The target was the hydrogenase assembly protein HupF from Gammaproteobacteria.

Target sequence: MCIGIPSRVIAVNGAMARVESFGEERDVSLILMAEQVSVGDYLLIQVGNFAAEIIDPQRAEEALEYLQQAALEEQF

Starting nanobody, numbered sequentially along the chain: EVQLVESGGGQVETGGSLRLSCQASGSIDSILDDAWFRQRPGKEREFVATIDLSTGTTTYGSSVKGRFTISRDNAKSTVYLQMNSLKPEDTAVYYCYAVLTGSESWGQGTQVTVSS

All structures described here, and every gain, loss or unchanged result, were computational estimates rather than measurements.

The first candidate combined A35→F in CDR1 with G102→S in CDR3. A35 had only grazed target F50, while the backbone of G102 had hydrogen-bonded to target D27. The predicted effect was strongly unfavorable for binding, and no reliable complex emerged. A bulky ring may have crowded target F50, or the loop may have needed glycine's flexibility, but the two effects could not be separated.

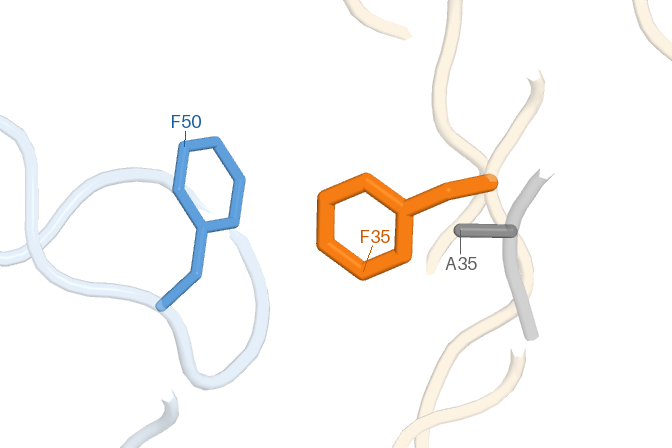
A35→F beside target F50, with the old side chain gray, the new one orange and the target blue. Here and below, any dashes link polar atoms that lie close in one sampled model; the text goes by what most predictions agree on, which may be fewer bonds.

V99→A shortened a CDR3 side chain that had rested against target S29 and F50. When it was introduced, modelled binding weakened sharply, with no trustworthy pose. Alanine lacks valine's two methyl branches, so it probably left a gap beside the target's aromatic ring.

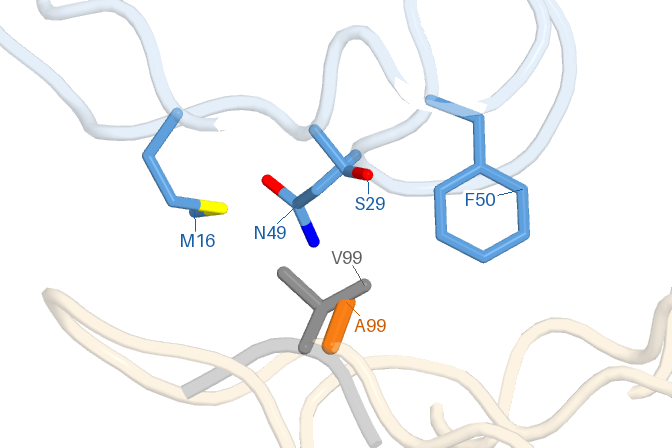
V99→A with target M16, S29, N49 and F50.

D33→Y altered a CDR1 residue that had lain against target G48 and F50 and hydrogen-bonded to the backbone of N49. This variant was predicted to bind far less strongly and could not be placed with confidence. Tyrosine was probably too large for a site so close to the target's main chain.

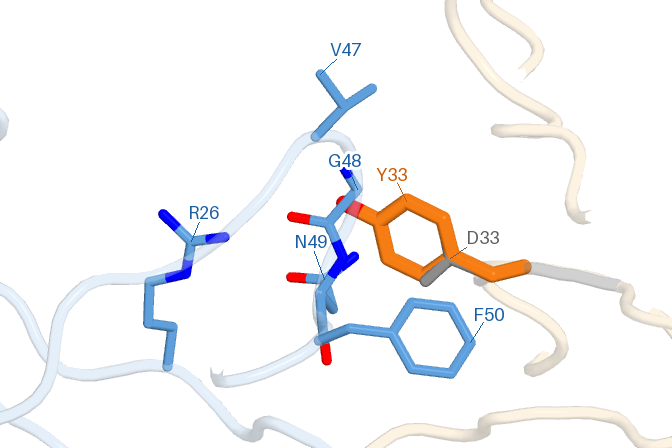
D33→Y laid onto the parent's pose, with target R26 and V47 to F50.

The next candidate paired D33→N, at that same contact with target G48, N49 and F50, with T101→R, where CDR3 had brushed target D27. With these mutations, predicted binding weakened. N33 kept the packing and the backbone hydrogen bond, and R101 still only brushed D27 despite their opposite charges. The contacts did not explain the loss.

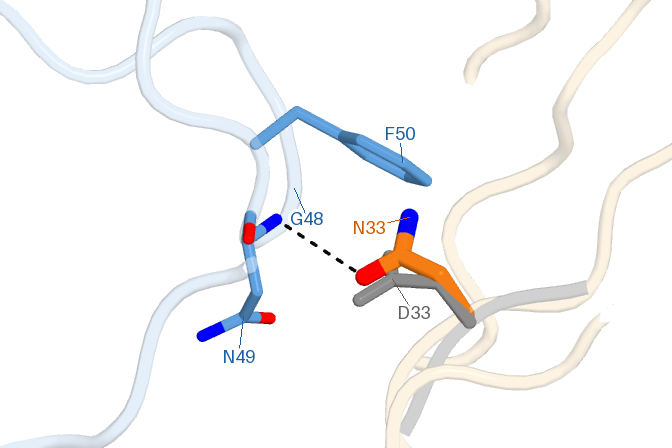
D33→N with target G48, N49 and F50.

S103→N and E104→D changed neighboring CDR3 residues. S103 had lightly touched target M16, and E104 had skimmed A15, M16, S29 and I31. The computed effect was favorable, and this candidate became the parent sequence. N103 remained peripheral, whereas D104 settled against M16, and binder T57 lost its contact with target V47. The shorter acid may have fitted better, although this pair alone could not establish that.

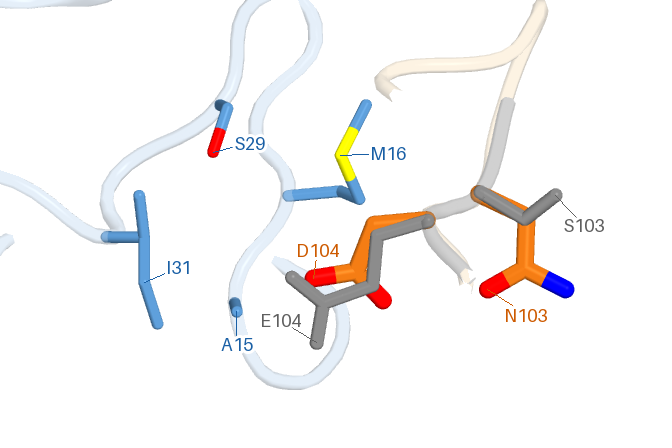
E104→D and S103→N with target A15, M16, S29 and I31.

T101→S and D104→K came next, replacing a faint contact with target D27 and the packing against target M16. Once both were introduced, expected binding fell steeply and no dependable pose was found. Lysine reversed the charge and lengthened the side chain, a plausible cause, though the serine could also have contributed.

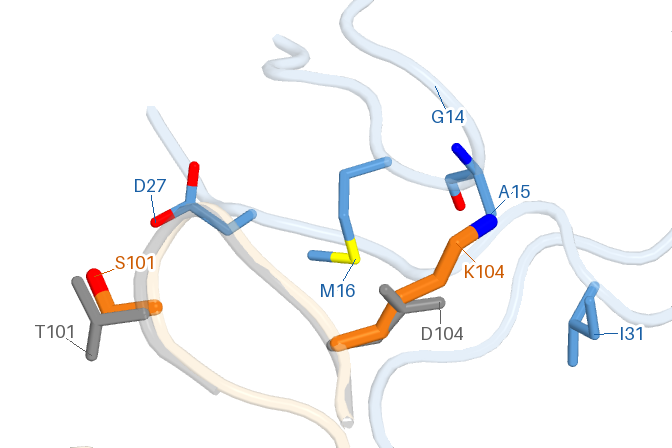
D104→K and T101→S laid onto the parent's pose, with target G14, A15, M16, D27 and I31.

D52→E lengthened a CDR2 residue that had sat against target G48. The variant was predicted to bind more strongly and became the parent sequence. E52 touched the same glycine and gained no new partner. Its extra methylene may have allowed a more comfortable fit while preserving the charge, but the contacts left the reason open.

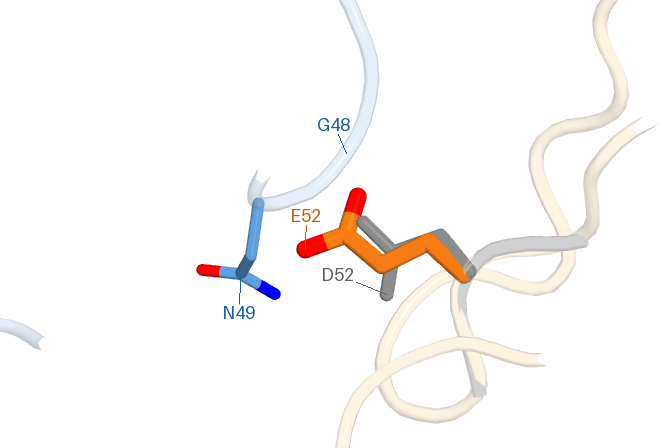
D52→E with target G48 and N49.

T50→P replaced the CDR2 threonine that had packed against target F50. With this mutation, modelled binding weakened greatly. P50 made no lasting contact, binder D33 lost its packing on target N49, and binder T59 lost the contact it had by then made with target V47. Proline restricts the backbone and lacks an amide hydrogen, so it may have distorted the strand supporting CDR2.

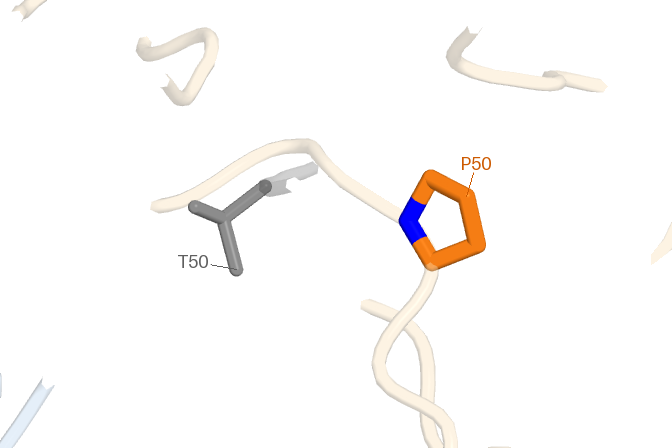
T50→P, with the parent laid onto the new pose and no target residue near enough to draw.

Y97→S and T101→H both fell in CDR3. Y97 had hydrogen-bonded to target S29 and packed against S29, I31 and F50, whereas T101 had hardly reached target D27. The predicted effect was highly unfavorable, leaving no credible complex. Losing the large ring seemed the likelier cause, since serine could not span those partners, but it was not tested alone.

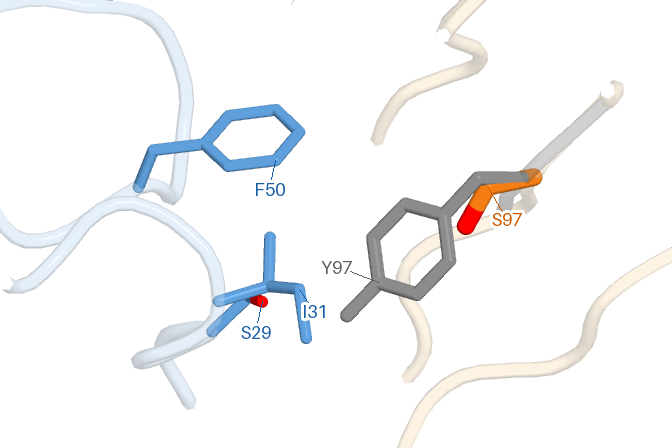
Y97→S laid onto the parent's pose, with target S29, I31 and F50.

Another candidate joined T59→S, at the CDR2 contact with target V47, to Y97→H, at the contact with target S29, I31 and F50. When these were introduced, computed binding dropped sharply and the pose became uncertain. Histidine is aromatic but shorter and more polar than tyrosine, so it may have missed S29 and covered the hydrophobic patch poorly. Removing the methyl group of T59 could have added to the loss.

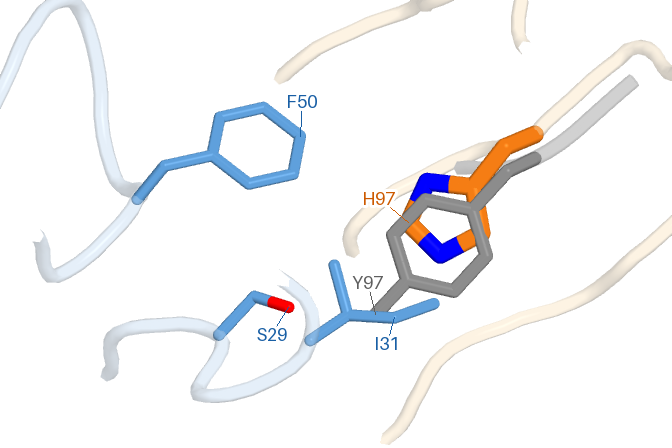
Y97→H with target S29, I31 and F50.

N103→S restored the starting residue at a position that had only grazed target M16. This variant was expected to bind about as strongly, and the parent sequence was retained. Serine made the same faint contact. That indifference suggested that E104→D had supplied most of the earlier paired gain.

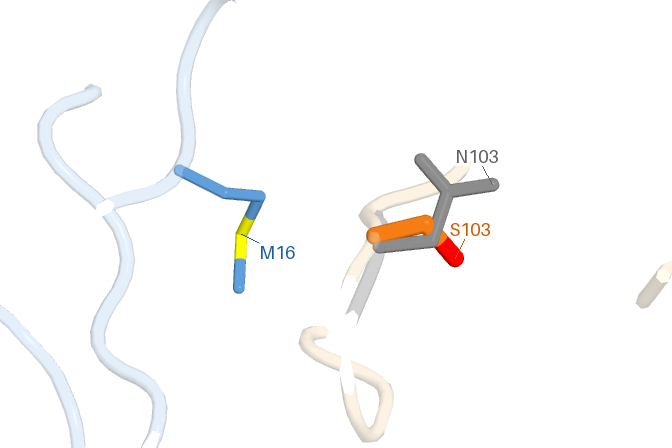
N103→S beside target M16.

L32→V shortened the binder's CDR1 leucine, which had leaned on target N49. With it, predicted binding weakened. Valine still touched N49, so no lost partner accounted for the result. Its shorter reach, or its branching next to the backbone, may have made the fit less snug.

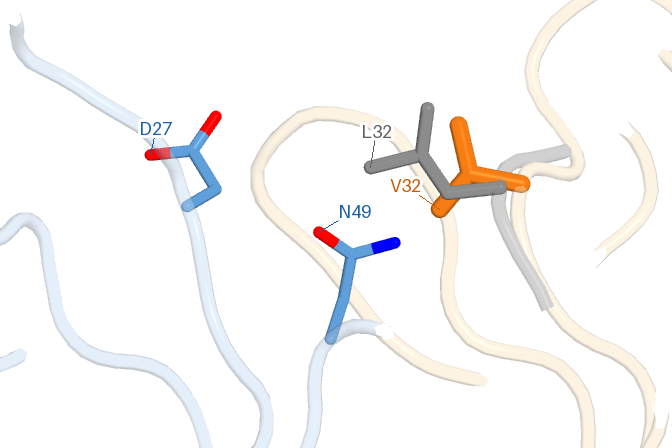
Binder L32→V with target D27 and N49.

E52→M and V99→N were tried together. E52 had contacted target G48, and V99 in this parent had packed against target M16, S29 and F50. The modelled effect was severely unfavorable, with no convincing pose. One mutation removed a charge, and the other put a polar amide among largely nonpolar neighbors. The latter fitted the idea, raised by V99→A, that this site needed hydrophobic bulk, although either could have been responsible.

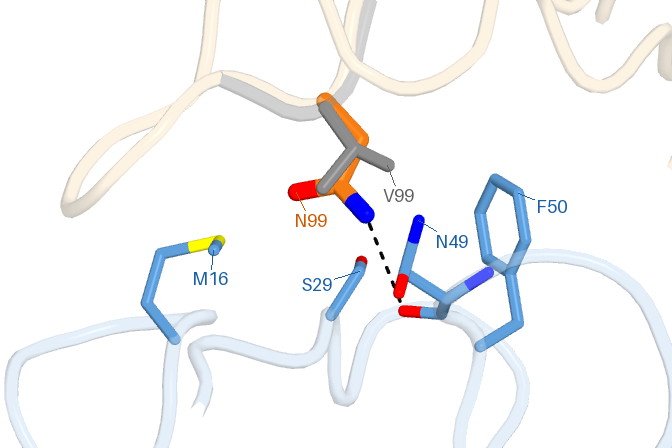
V99→N with target M16, S29, N49 and F50.

I28→T, at a CDR1 position without lasting target contact, was combined with N103→S at the edge of target M16. When both were introduced, predicted binding stayed about the same, and neither was carried forward. T28 remained out of contact and S103 just brushed M16, so both positions probably contributed little.

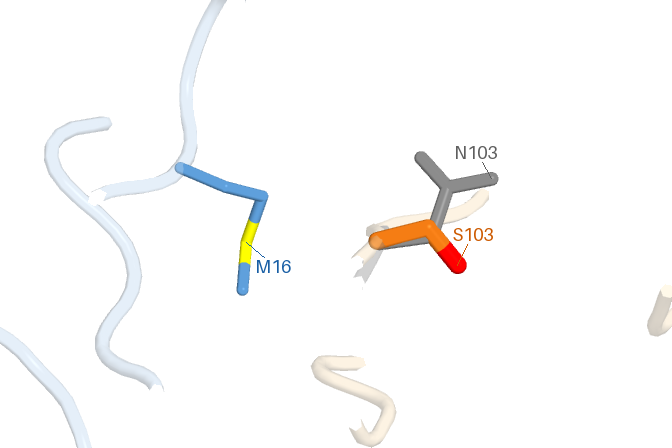
N103→S beside target M16.

D33→Y returned alongside L100→P in CDR3. In this parent, D33 had packed against target G48, N49 and F50 and hydrogen-bonded to both the backbone and side chain of N49. L100 had lightly touched target M16 and D27. The variant was predicted to bind much less strongly and had no reliable pose. Tyrosine alone had done similar damage in the starting design, so this revealed little about the proline.

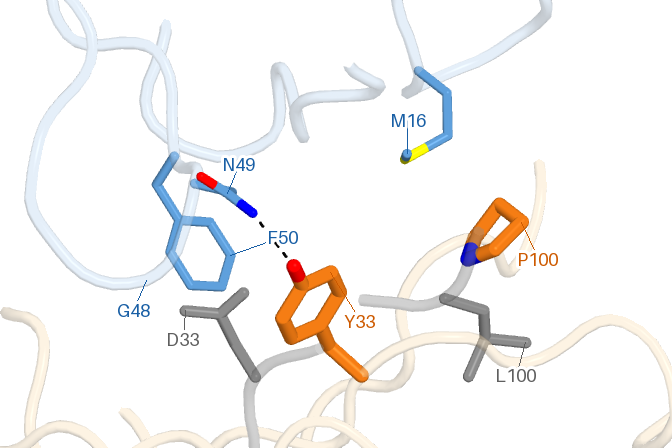
D33→Y and L100→P with target M16, G48, N49 and F50.

L100→P was also paired with D104→E, changing the faint contacts with target M16 and D27 and the firmer one with M16. With this pair, computed binding weakened greatly. P100 still skimmed both residues and E104 packed against target A15 and M16, but binder T59 lost target V47. Proline may have strained CDR3, while restoring glutamate may have undone the earlier gain.

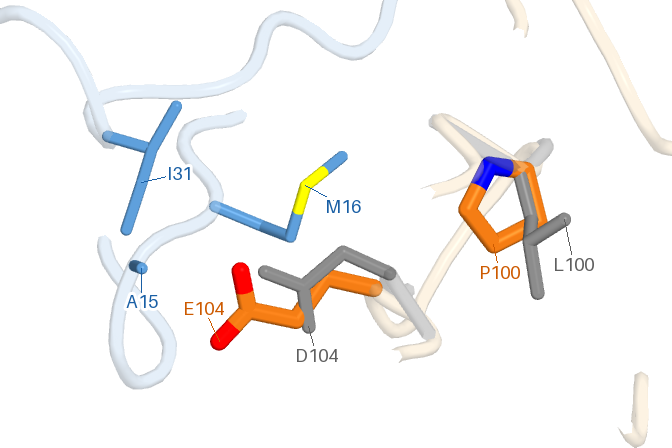
D104→E and L100→P with target A15, M16 and I31.

T50→Y put an aromatic ring where the binder's threonine had met target F50. The predicted effect was strongly unfavorable. Y50 packed against target V47 and F50 and hydrogen-bonded to the V47 backbone, while binder T57 replaced T59 against V47. The ring may have shifted CDR2 out of a better arrangement, and the added contacts evidently did not compensate.

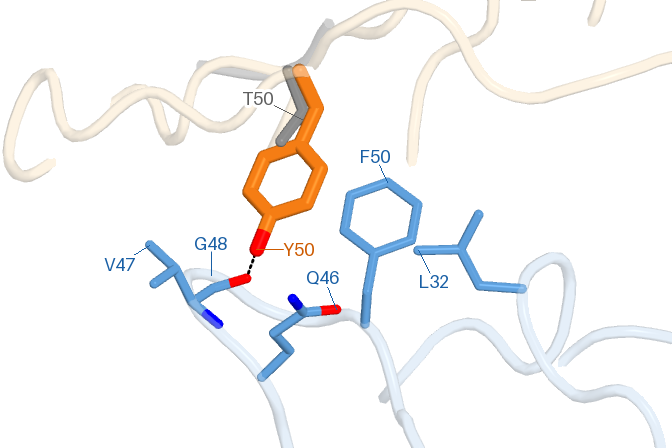
T50→Y with target L32, Q46, V47, G48 and F50.

The best design overall carried D52→E, S103→N and E104→D. It was predicted to bind far better than the starting nanobody, although confidence in its modelled interface was only moderate.

Final sequence: EVQLVESGGGQVETGGSLRLSCQASGSIDSILDDAWFRQRPGKEREFVATIELSTGTTTYGSSVKGRFTISRDNAKSTVYLQMNSLKPEDTAVYYCYAVLTGNDSWGQGTQVTVSS

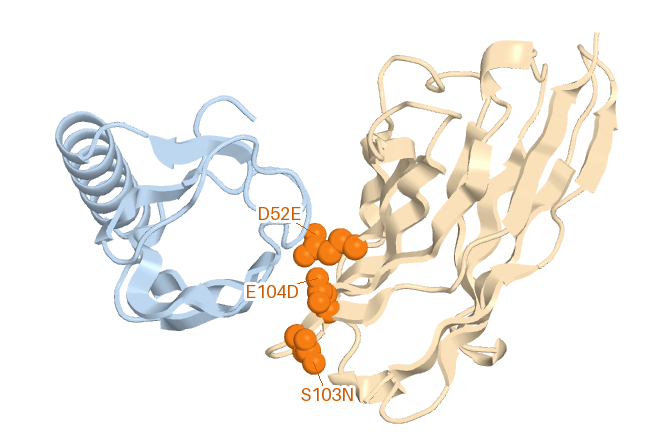
The final complex, with the target pale blue, the binder pale orange and the side chains changed from the start as orange spheres.

The predictions favored a binder that fitted closely around target F50 and the neighboring S29 and I31. That meant a tyrosine at 97 for both packing and hydrogen bonding, a branched hydrophobic valine at 99, and a compact threonine at 50. Along the target's V47 to N49 loop, they favored leucine at binder position 32, a small hydrogen-bonding aspartate at 33 and glutamate at 52, with T59 resting on V47. At the other edge, a short acid at 104 appeared to suit target M16, and the G102 backbone bonded to target D27. Framework F37, F47 and W106 covered target I31 and L32, but were never varied.

The models disfavored tyrosine at 33 or 50, proline at 50, and smaller side chains at 32 or 99. Replacing Y97, or placing proline at 100 or lysine at 104, also looked risky, though these were tried only in pairs. Positions 28 and 103 tolerated the small polar residues tried. The predicted gains came from modest changes in length that kept an acidic side chain, while the central contacts stayed intact.